# Side-chain swaps in an antibody Fv against an archaeal MJ1316 domain

The surface covered by this antibody Fv combined a helix near the target's N-terminus with the strands and charged turn near its C-terminus, placing hydrophobic side chains among arginines, lysines and glutamates. The target was the MJ1316 RNA cyclic group end recognition domain-containing protein from Archaea, possibly just one domain of it. All structures and binding outcomes here were computed, and none was measured.

Target sequence: MISCLNILNRIRHDKNLNKEEYLIYYLDNIDKRLIEIKFNEVKEISKNFISLEDKEIPIHRIKEIRRKEELIWKR

Starting Fv: VH: QVQLQESGPGLVKPSQTLSLSCTVSGGSIPDSVYYYSWIRQYPGKGLEWIGYILNDGYTNYNPSLKSRITISQHTSENQFSLKLNSVTVADTAVYYCARKVFDISTGTYSEIWGQGTMVTVSS VL: QSVLTQPPSASGSPGQSVTISCTGTSSGFRPGAYFSWYQHHPGKAPKLIISENNKRQSGVPDRFSGSKSGNTASLTVSGLQAEDEAEYYCSSVGIGFTTVFGGGTKLTVL

Here is the predicted structure of the unmutated complex.
């Protein structure tokens, strides 16, 4: 399976893909729950983090990526 | 052309384990997610999803069957399998395998089913 | 047990249009989930004909169309032909991102 970073970069840069269809799920260490974020909220992708408007999320805390609810990547 | 074919015993006695295989013929697509699914149809009734396994080994099962199901991949043999433990006559059905592919490069899905195999649970 | 409700049967004459509904219940169905439609001729493999509410699959005639309003999906078969006589199943996403099917609709061409 292709890496999380590769999928994230593909969705961000490929104009044939509709970013609005993709959801990212990361683990909240406090509540031990997956938190859903829309791909459209992602401002930057680096080797170790994704950046939102008001926070950064470590790549290793991303557990699932889904397109229209279908799982396309999982840790 | 991709084709799927179910194989396994047509008759299983109550309390035994039902074991089915699905042979997948056809090549793989780079940058793709593969969903290998089992679905069944009761006599005179509708379809029931059993579960799937991804090409990375992740499984998702129907909660009503989860305690009895194992879906496994056998990648070197181009096969995936279903084991259903402790069967009863209520498990009598036509069993289908299916493959869904999400092509990440195009953002598109394709899906194909096998022809199905009848399994009867009877003493 | 189905968390998606379909009528058990539908019928129409050649050339007419028929619509089959599929409604998600409040339990076991994810609100806002996408619907798919399958055509199943007895003795053959089920065939995905509509995905993502309204996306017609390759090789499916234009006379098949899908739509969604709220928790209800609809499959419309216009210009009804004899080969359209089949069972039609809707599917969608349930709790835990599982797949759920409707009970099926037997379409008869009169």
């Amino acid at each position: 399976m292709i890496s999380c970073l590769n999928i994230l970069n593909r969705i961000r840069h490929d104009k044939n893909l509709n970013k609005e269809e993709y959801l990212i799920y990361y683990l909240d260490n406090i509540d031990k729950r997956l938190i859903e974020i829309k791909f459209n909220e992602v401002k930057e992708i680096s080797k170790n983090f994704i950046s939102l408007e008001d926070k950064e999320i470590p790549i290793h805390r991303i557990k699932e990526i889904r397109r229209k609810e279908e799982l396309i990547w999982k840790r | 052309q991709v084709q799927l074919q179910e194989s396994g015993p047509g008759l299983v006695k109550p309390s035994q384990t039902l074991s089915l295989s699905c042979t997948v013929s056809g090549g793989s697509i780079p940058d793709s997610v593969y969903y290998y699914s089992w679905i069944r149809q009761y006599p005179g009734k509708g379809l029931e999803w059993i579960g799937y396994i991804l090409n990375d080994g992740y499984t998702n099962y129907n909660p009503s069957l989860k305690s009895r199901i194992t879906i496994s991949q056998h990648t070197s043999e181009n096969q995936f399998s279903l084991k259903l433990n402790s069967v009863t006559v209520a498990d009598t059905a036509v069993y289908y395998c299916a493959r869904k592919v999400f092509d990440i490069s195009t953002g598109t899905y394709s899906e194909i089913w096998g022809q199905g195999t009848m399994v009867t649970v009877s003493s | 047990q189905s968390v998606l409700t379909q009528p058990p049967s539908a019928s129409g004459s050649p050339g007419q249009s028929v619509t089959i509904s599929c409604t998600g219940t409040s339990s076991g169905f994810r609100p806002g989930a996408y619907f798919s439609w399958y055509q199943h001729h007895p003795g053959k493999a089920p065939k995905l004909i509509i995905s993502e509410n309204n996306k017609r699959q390759s090789g499916v005639p234009d006379r098949f169309s899908g739509s969604k309003s709220g928790n209800t999906a609809s499959l419309t078969v216009s210009g009804l032909q004899a080969e359209d006589e089949a069972e039609y199943y809707c599917s969608s996403v349930g709790i835990g991102f599982t797949t759920v099917f409707g009970g099926g609709t037997k379409l008869t061409v009169l």

H: and L: mark the binder's heavy and light chains, each numbered sequentially, and unprefixed residues belong to the target.

In the starting model, H:Asp31 paired with Arg10, H:Lys100 with Glu70, L:Arg30 with Glu69, and L:Glu52 with Arg67 and Lys68. Hydrophobic and aromatic heavy-chain residues covered Ile7, Leu71 and Ile72. Each variant was built on and compared with the best design so far, called the parent.

## 1. H:F102L+H:T106R

Owing to H:F102L+H:T106R, the complex was predicted to weaken. In the parent's CDR-H3, H:Phe102 lay against Arg67 and Ile72, while H:Thr106 grazed Leu17. The variant could not be placed reliably, so it was unclear whether the lost ring or the added charge mattered more.

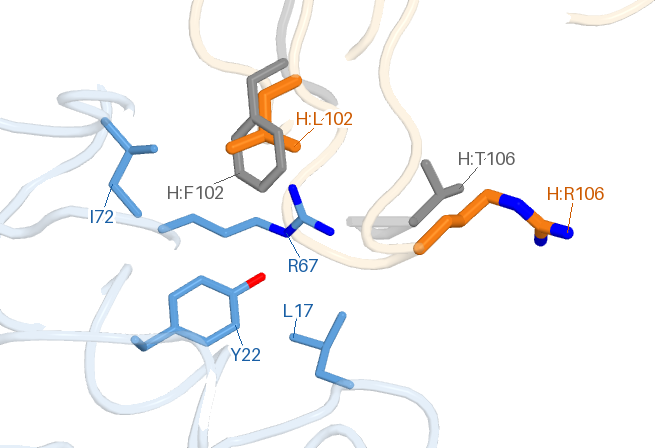
H:F102L+H:T106R near Leu17, Tyr22, Arg67 and Ile72, with old side chains gray, new ones orange and target residues blue. Throughout, dashed lines are the polar contacts of just the one model drawn; the text follows the consensus of the predictions, so the two can differ.

## 2. H:Y35E+H:I104L+L:Y34Q

The H:Y35E+H:I104L+L:Y34Q variant showed reduced predicted binding. H:Tyr35 had rested on Leu71 and hydrogen-bonded to its backbone, H:Ile104 had met Ile7, and L:Tyr34 had lain along Lys68. Trading two rings for flexible polar side chains may have cost packing surface, but no dependable pose emerged to confirm that.

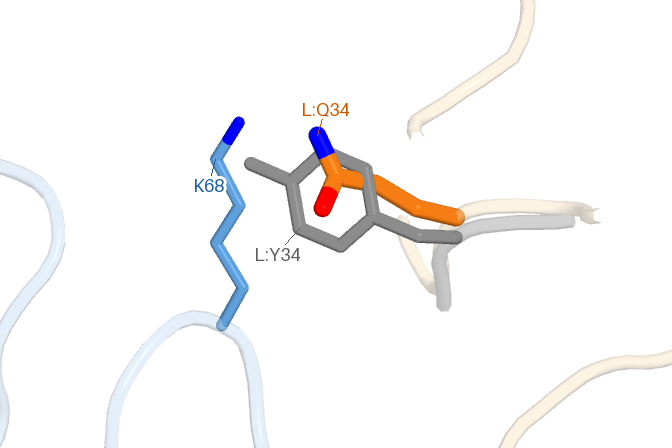
L:Y34Q beside Lys68, with the variant laid onto the parent's pose.

## 3. H:F102D+L:F97I

Modelled with the target, H:F102D+L:F97I was seemingly a weaker binder. Aspartate might have paired with Arg67, but it could hardly replace a phenyl ring against Ile72. The other swap removed the ring that met Arg66 and Glu69. With the binding geometry unresolved, neither swap could be singled out.

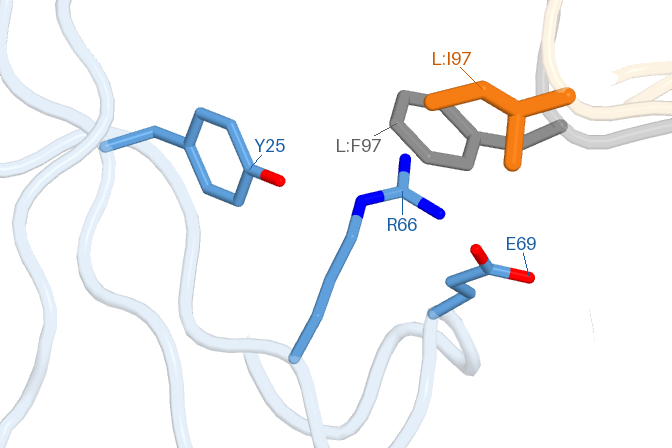
L:F97I near Tyr25, Arg66 and Glu69, superimposed on the parent's pose.

## 4. H:F102Y+L:Y34P

The H:F102Y+L:Y34P variant was predicted to bind less tightly than the parent. Tyrosine added a hydroxyl to the ring near Arg67 and Ile72. Proline removed the aromatic partner of Lys68 and could have distorted CDR-L1, although the modelling gave no trustworthy arrangement to inspect.

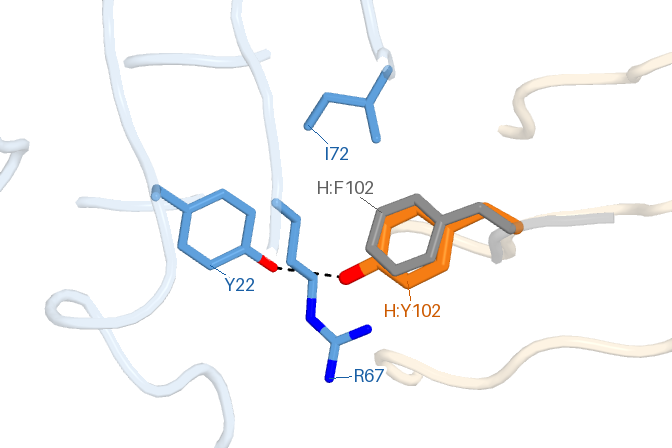
H:F102Y beside Tyr22, Arg67 and Ile72.

## 5. H:D31N+H:L54I+H:S105Y

Placed in the parent, H:D31N+H:L54I+H:S105Y seemed inconsequential for predicted binding. H:Asn31 gave up the Arg10 salt bridge, instead touching Met1 and Ile2 and hydrogen-bonding to the Met1 backbone. The larger H:Tyr105 leaned on Ile2 and Arg10, while H:Ile54 only skimmed Leu71, which leucine had covered. The L:Arg30 bridge to Glu69 also disappeared. Gains and losses may have cancelled, and the swaps were not kept.

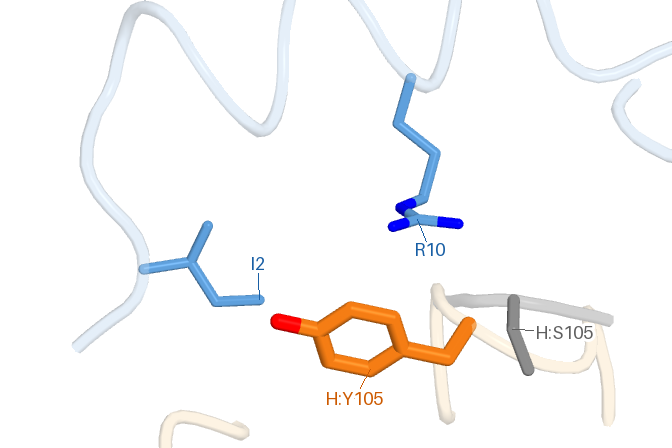
H:S105Y beside Ile2 and Arg10.

## 6. H:S110T

H:S110T came out as affinity-neutral in the prediction. Neither serine nor threonine at this CDR-H3 position engaged the target consistently. Elsewhere, L:Glu52 drew near the like-charged Glu21 without an evident penalty.

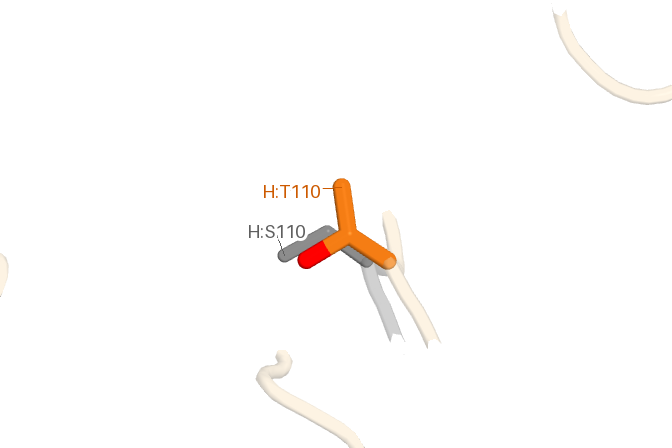
H:S110T, with no target residue close enough to be drawn.

## 7. H:F102Y+L:E52V

With H:F102Y+L:E52V, the modelled complex weakened. Valine could not reproduce the salt bridges from L:Glu52 to Arg67 and Lys68, which was a plausible cost. However, the variant found no convincing pose, and the tyrosine was never tested alone.

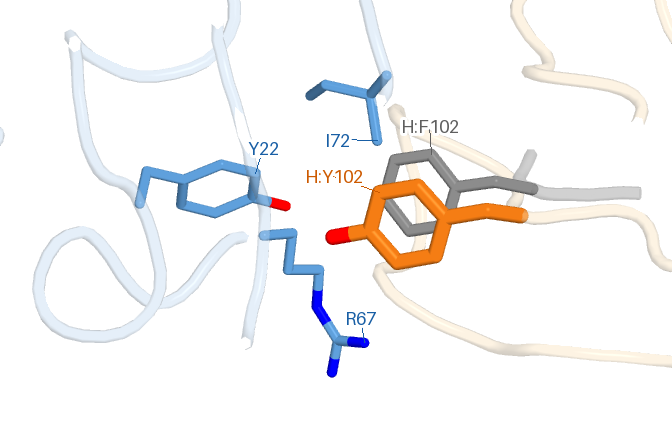
H:F102Y near Tyr22, Arg67 and Ile72, overlaid on the parent's pose.

## 8. H:T106N+H:Y109D

The H:T106N+H:Y109D variant showed essentially unchanged predicted binding. H:Tyr109 had lain against Arg67 and Glu70, and H:Thr106 had brushed Leu17, whereas neither replacement held a lasting contact. The binder also sat differently on the target, so this result said little about the tyrosine's value in the original pose. The starting design remained the parent.

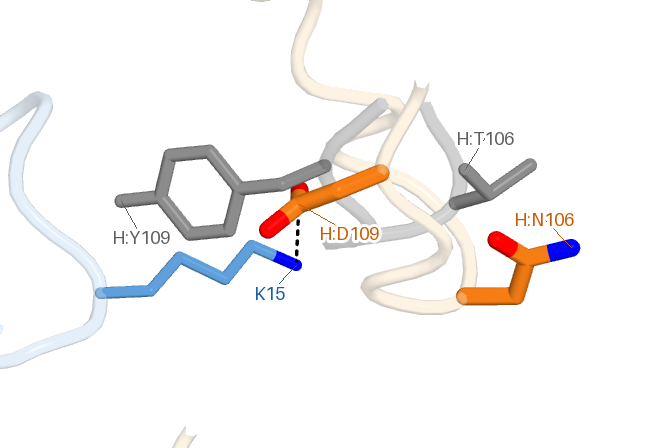
H:T106N+H:Y109D near Lys15, with the parent laid onto the new pose.

## 9. H:F102Y+L:Y34P+L:V93I

In the model, H:F102Y+L:Y34P+L:V93I appeared to be a weaker binder. It repeated variant 4 and enlarged L:Val93, which had only just reached Glu69. The extra carbon did not rescue the pair, and the binder's placement was again uncertain.

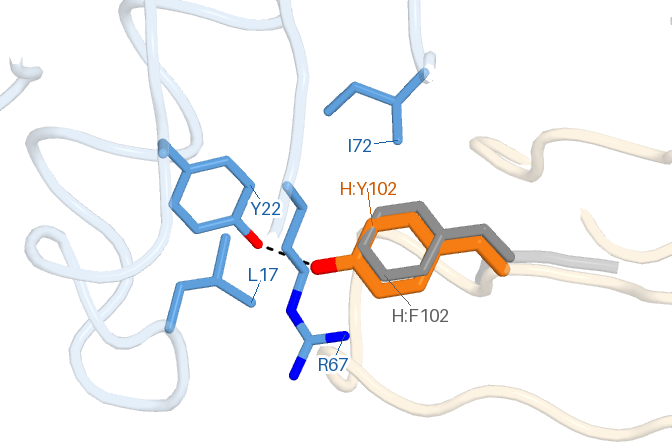
H:F102Y among Leu17, Tyr22, Arg67 and Ile72.

## 10. H:S32F

The H:S32F variant was predicted to bind about as tightly as the parent. Neither serine nor phenylalanine at this CDR-H1 position found a steady partner. A hydrogen bond appeared between the H:Gly107 backbone and Arg67 but brought no clear benefit, and the swap was not retained here.

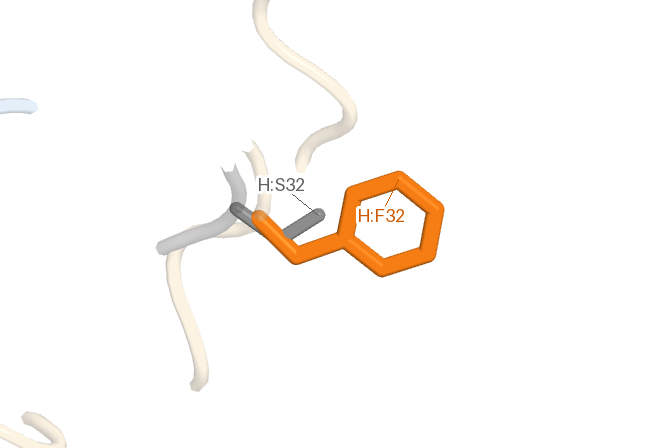
H:S32F, with no target residue within drawing distance.

## 11. H:Y36D+H:D56T

Introduced into the parent, H:Y36D+H:D56T seemed strongly favorable to predicted binding, and the variant became the new parent. In CDR-H2, H:Asp56 had touched Met1, whereas H:Thr56 sat against Trp73 and hydrogen-bonded to the Lys74 backbone. A small neutral side chain is generally easier to shelter beside an indole ring than a carboxylate is.

Elsewhere, H:Tyr109 exchanged its packing against Glu70 for a hydrogen bond, and H:Tyr35 stopped resting on Leu71. Position H:36 had no steady target contact before or after, but it could have influenced loop shape, so the credit belonged to the pair.

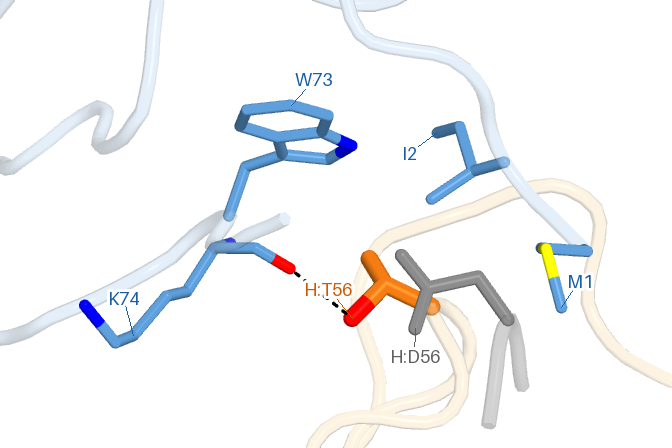
H:D56T near Met1, Ile2, Trp73 and Lys74, with the previous parent laid onto the new pose.

## 12. H:S32F+H:F102L+H:T106R

Owing to H:S32F+H:F102L+H:T106R, the predicted complex strengthened, and all three swaps were carried forward. H:Ser32 had only skirted Ile2 and Arg10, but phenylalanine settled against Ile7, Arg10 and Leu17, whose aliphatic portions suited a ring. H:Leu102 kept the Arg67 contact and lost the one that phenylalanine had by then made with Tyr22. H:Arg106, like the threonine before it, had no stable partner. H:Ile104 shifted from Ile7 and Arg10 to Asn16, and H:Thr56 lost its Lys74 hydrogen bond.

These same swaps had brought no gain in variants 1 and 10. Their value apparently depended on being combined, or on the geometry established in variant 11.

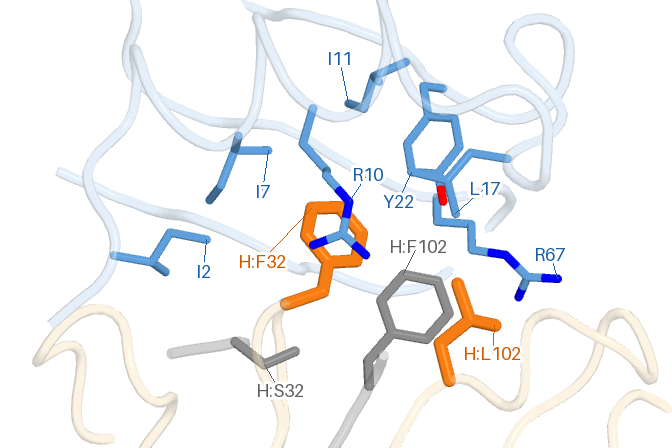
H:S32F+H:F102L among Ile2, Ile7, Arg10, Ile11, Leu17, Tyr22 and Arg67.

## 13. H:Y35S

The H:Y35S variant showed improved predicted binding and became the parent. Serine surrendered the tyrosine's hydrogen bond to the Leu71 backbone and made no regular contact of its own, while L:Arg30 formed a salt bridge with Glu69. Removing the bulky ring may have let the surrounding loops settle, though the local contacts did not explain the gain.

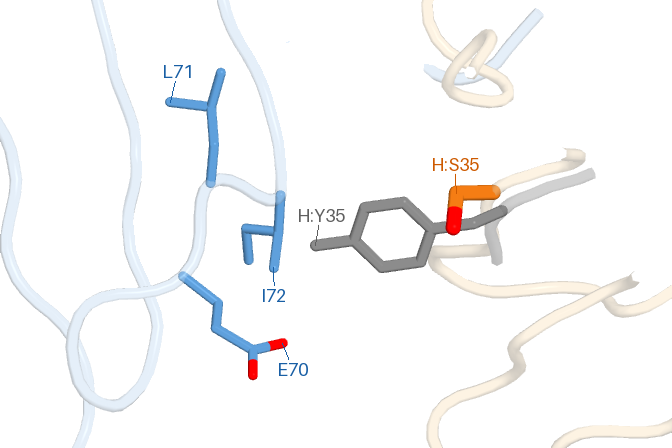
H:Y35S beside Glu70, Leu71 and Ile72.

## 14. H:T56S+H:G107N

Modelled in the complex, H:T56S+H:G107N was seemingly a stronger binder, and both swaps were kept. H:Ser56 preserved the Trp73 contact, and neighboring H:Asn55 came to rest against Ile2. H:Asn107 retained glycine's backbone hydrogen bond to Arg67 and added a bond to Glu21, a natural acceptor for an amide. That new bond, a closer CDR-H2 fit, or both could have contributed.

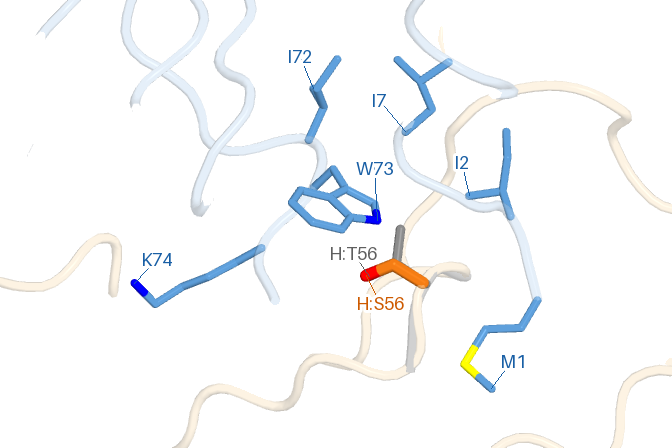
H:T56S near Met1, Ile2, Ile7, Ile72, Trp73 and Lys74.

## 15. H:S56D+H:Y109A

The H:S56D+H:Y109A variant was predicted to bind far less tightly than the parent. Alanine scarcely reached Glu70, which tyrosine had both covered and hydrogen-bonded. H:Asp56 still met Trp73 and even bonded to the Lys74 backbone, but H:Asn55 lost its packing and backbone hydrogen bond with Ile2, and H:Val33 left Ile7. The damage could have arisen at either site, and the Lys74 bond evidently did not compensate.

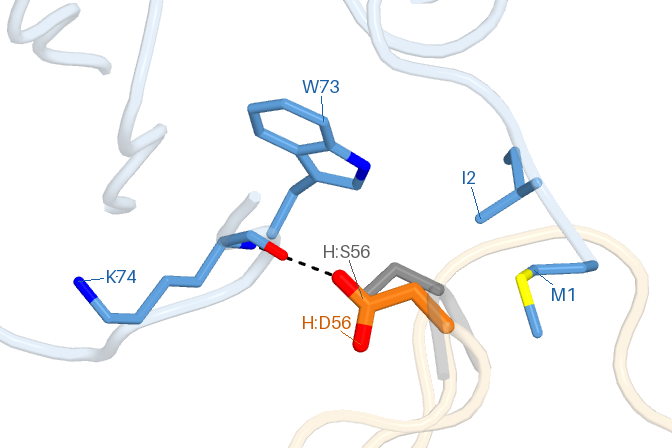
H:S56D beside Met1, Ile2, Trp73 and Lys74.

## 16. H:S56M+L:E52Q

H:S56M+L:E52Q was computed to be sharply affinity-reducing. Glutamine kept glutamate's size but not its charge, and the salt bridges to Arg67 and Lys68 faded to glancing contacts. Methionine reached both Trp73 and Lys74, yet H:Asn55 again let go of Ile2. Together with variant 15, this suggested that a long or charged residue at H:56 disturbed its neighbor, although each came with a second swap.

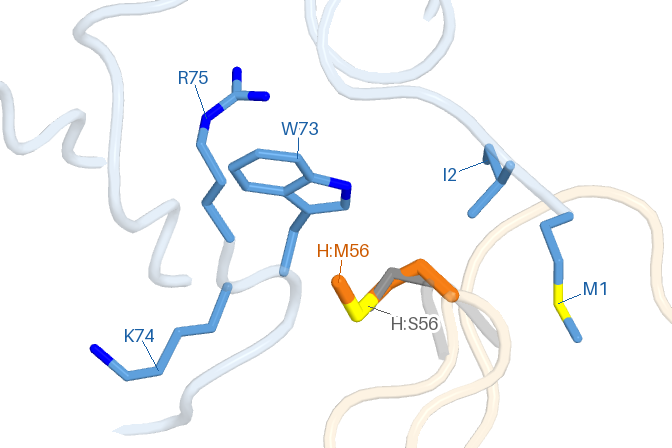
H:S56M near Met1, Ile2, Trp73, Lys74 and Arg75.

## 17. H:L54R+H:L102A

In the parent, H:L54R+H:L102A seemed highly unfavorable to predicted binding. H:Leu54 had nestled against Leu71, Ile72 and Trp73, a hydrophobic stretch probably ill suited to a buried arginine. Alanine removed most of the side chain that had met Arg67. No reliable complex was obtained, so both explanations rested on the parent's contacts.

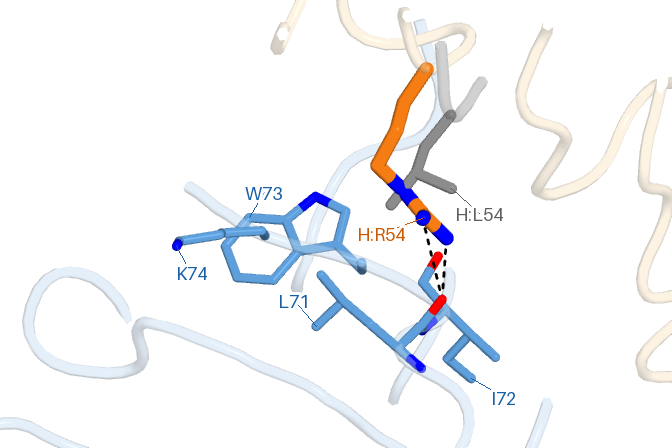
H:L54R beside Leu71, Ile72, Trp73 and Lys74.

## 18. H:F32S+H:I104L+H:N107G

The H:F32S+H:I104L+H:N107G variant showed greatly reduced predicted binding. H:Phe32 had spanned Ile2, Ile7, Arg10 and Leu17, while serine merely brushed Ile2. H:Gly107 lost the bonds to Glu21 and Arg67, and H:Leu104 kept Leu17 but traded Asn16 for Arg10. L:Glu52 also lost its bridge to Lys68. The result was consistent with useful roles for the phenylalanine and asparagine, without isolating either.

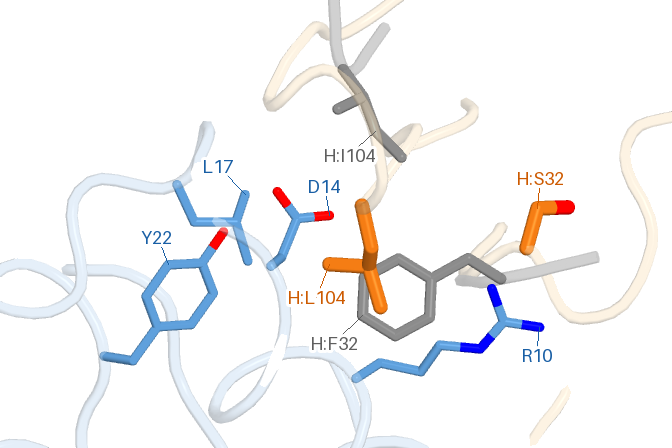
H:F32S+H:I104L near Arg10, Asp14, Leu17 and Tyr22, with the parent laid onto the new pose.

## The final design

Variant 14 was the best overall, with far better predicted binding than the start. It carried H:S32F+H:Y35S+H:Y36D+H:D56S+H:F102L+H:T106R+H:G107N and an unchanged light chain, and its interface was modelled with confidence.

Final Fv: VH: QVQLQESGPGLVKPSQTLSLSCTVSGGSIPDFVYSDSWIRQYPGKGLEWIGYILNSGYTNYNPSLKSRITISQHTSENQFSLKLNSVTVADTAVYYCARKVLDISRNTYSEIWGQGTMVTVSS VL: QSVLTQPPSASGSPGQSVTISCTGTSSGFRPGAYFSWYQHHPGKAPKLIISENNKRQSGVPDRFSGSKSGNTASLTVSGLQAEDEAEYYCSSVGIGFTTVFGGGTKLTVL

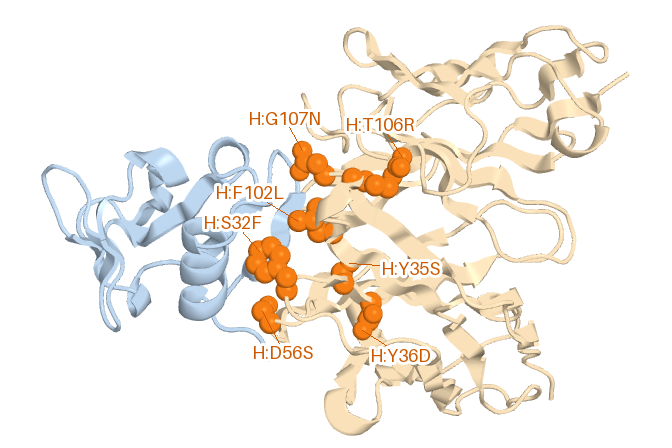
The whole final complex, with the target pale blue, the binder pale orange and side chains that differ from the start as orange spheres.

## What this target wanted from a binder

The predictions favored hydrophobic cover on two patches: an aromatic H:32 against Ile2, Ile7, Arg10 and Leu17, and an aliphatic H:54 against Leu71, Ile72 and Trp73, supported by H:Val33 and H:Tyr58. They preferred serine to tyrosine at H:35, the only gain traced to a single swap. The leading designs also had a small neutral H:56 beside Trp73, and in the best one H:Asn55 held Ile2.

Around the charged turn, the favored design used complementary partners. Acidic L:Glu52 met Arg67 and Lys68, H:Lys100 and H:Tyr109 held Glu70, and H:Asn107 bonded to Glu21 and Arg67. H:Leu102, L:Tyr34 and L:Phe97 supplied nonpolar surface along those long charged side chains.

The predictions argued against neutralizing L:52, charging H:54, placing a long or acidic residue at H:56, removing the light-chain contact rings, or cutting H:32, H:102, H:107 or H:109 down to very small residues. Each of those warnings came from combined swaps, and a swap that did nothing in one parent could be worth retesting once the interface had shifted.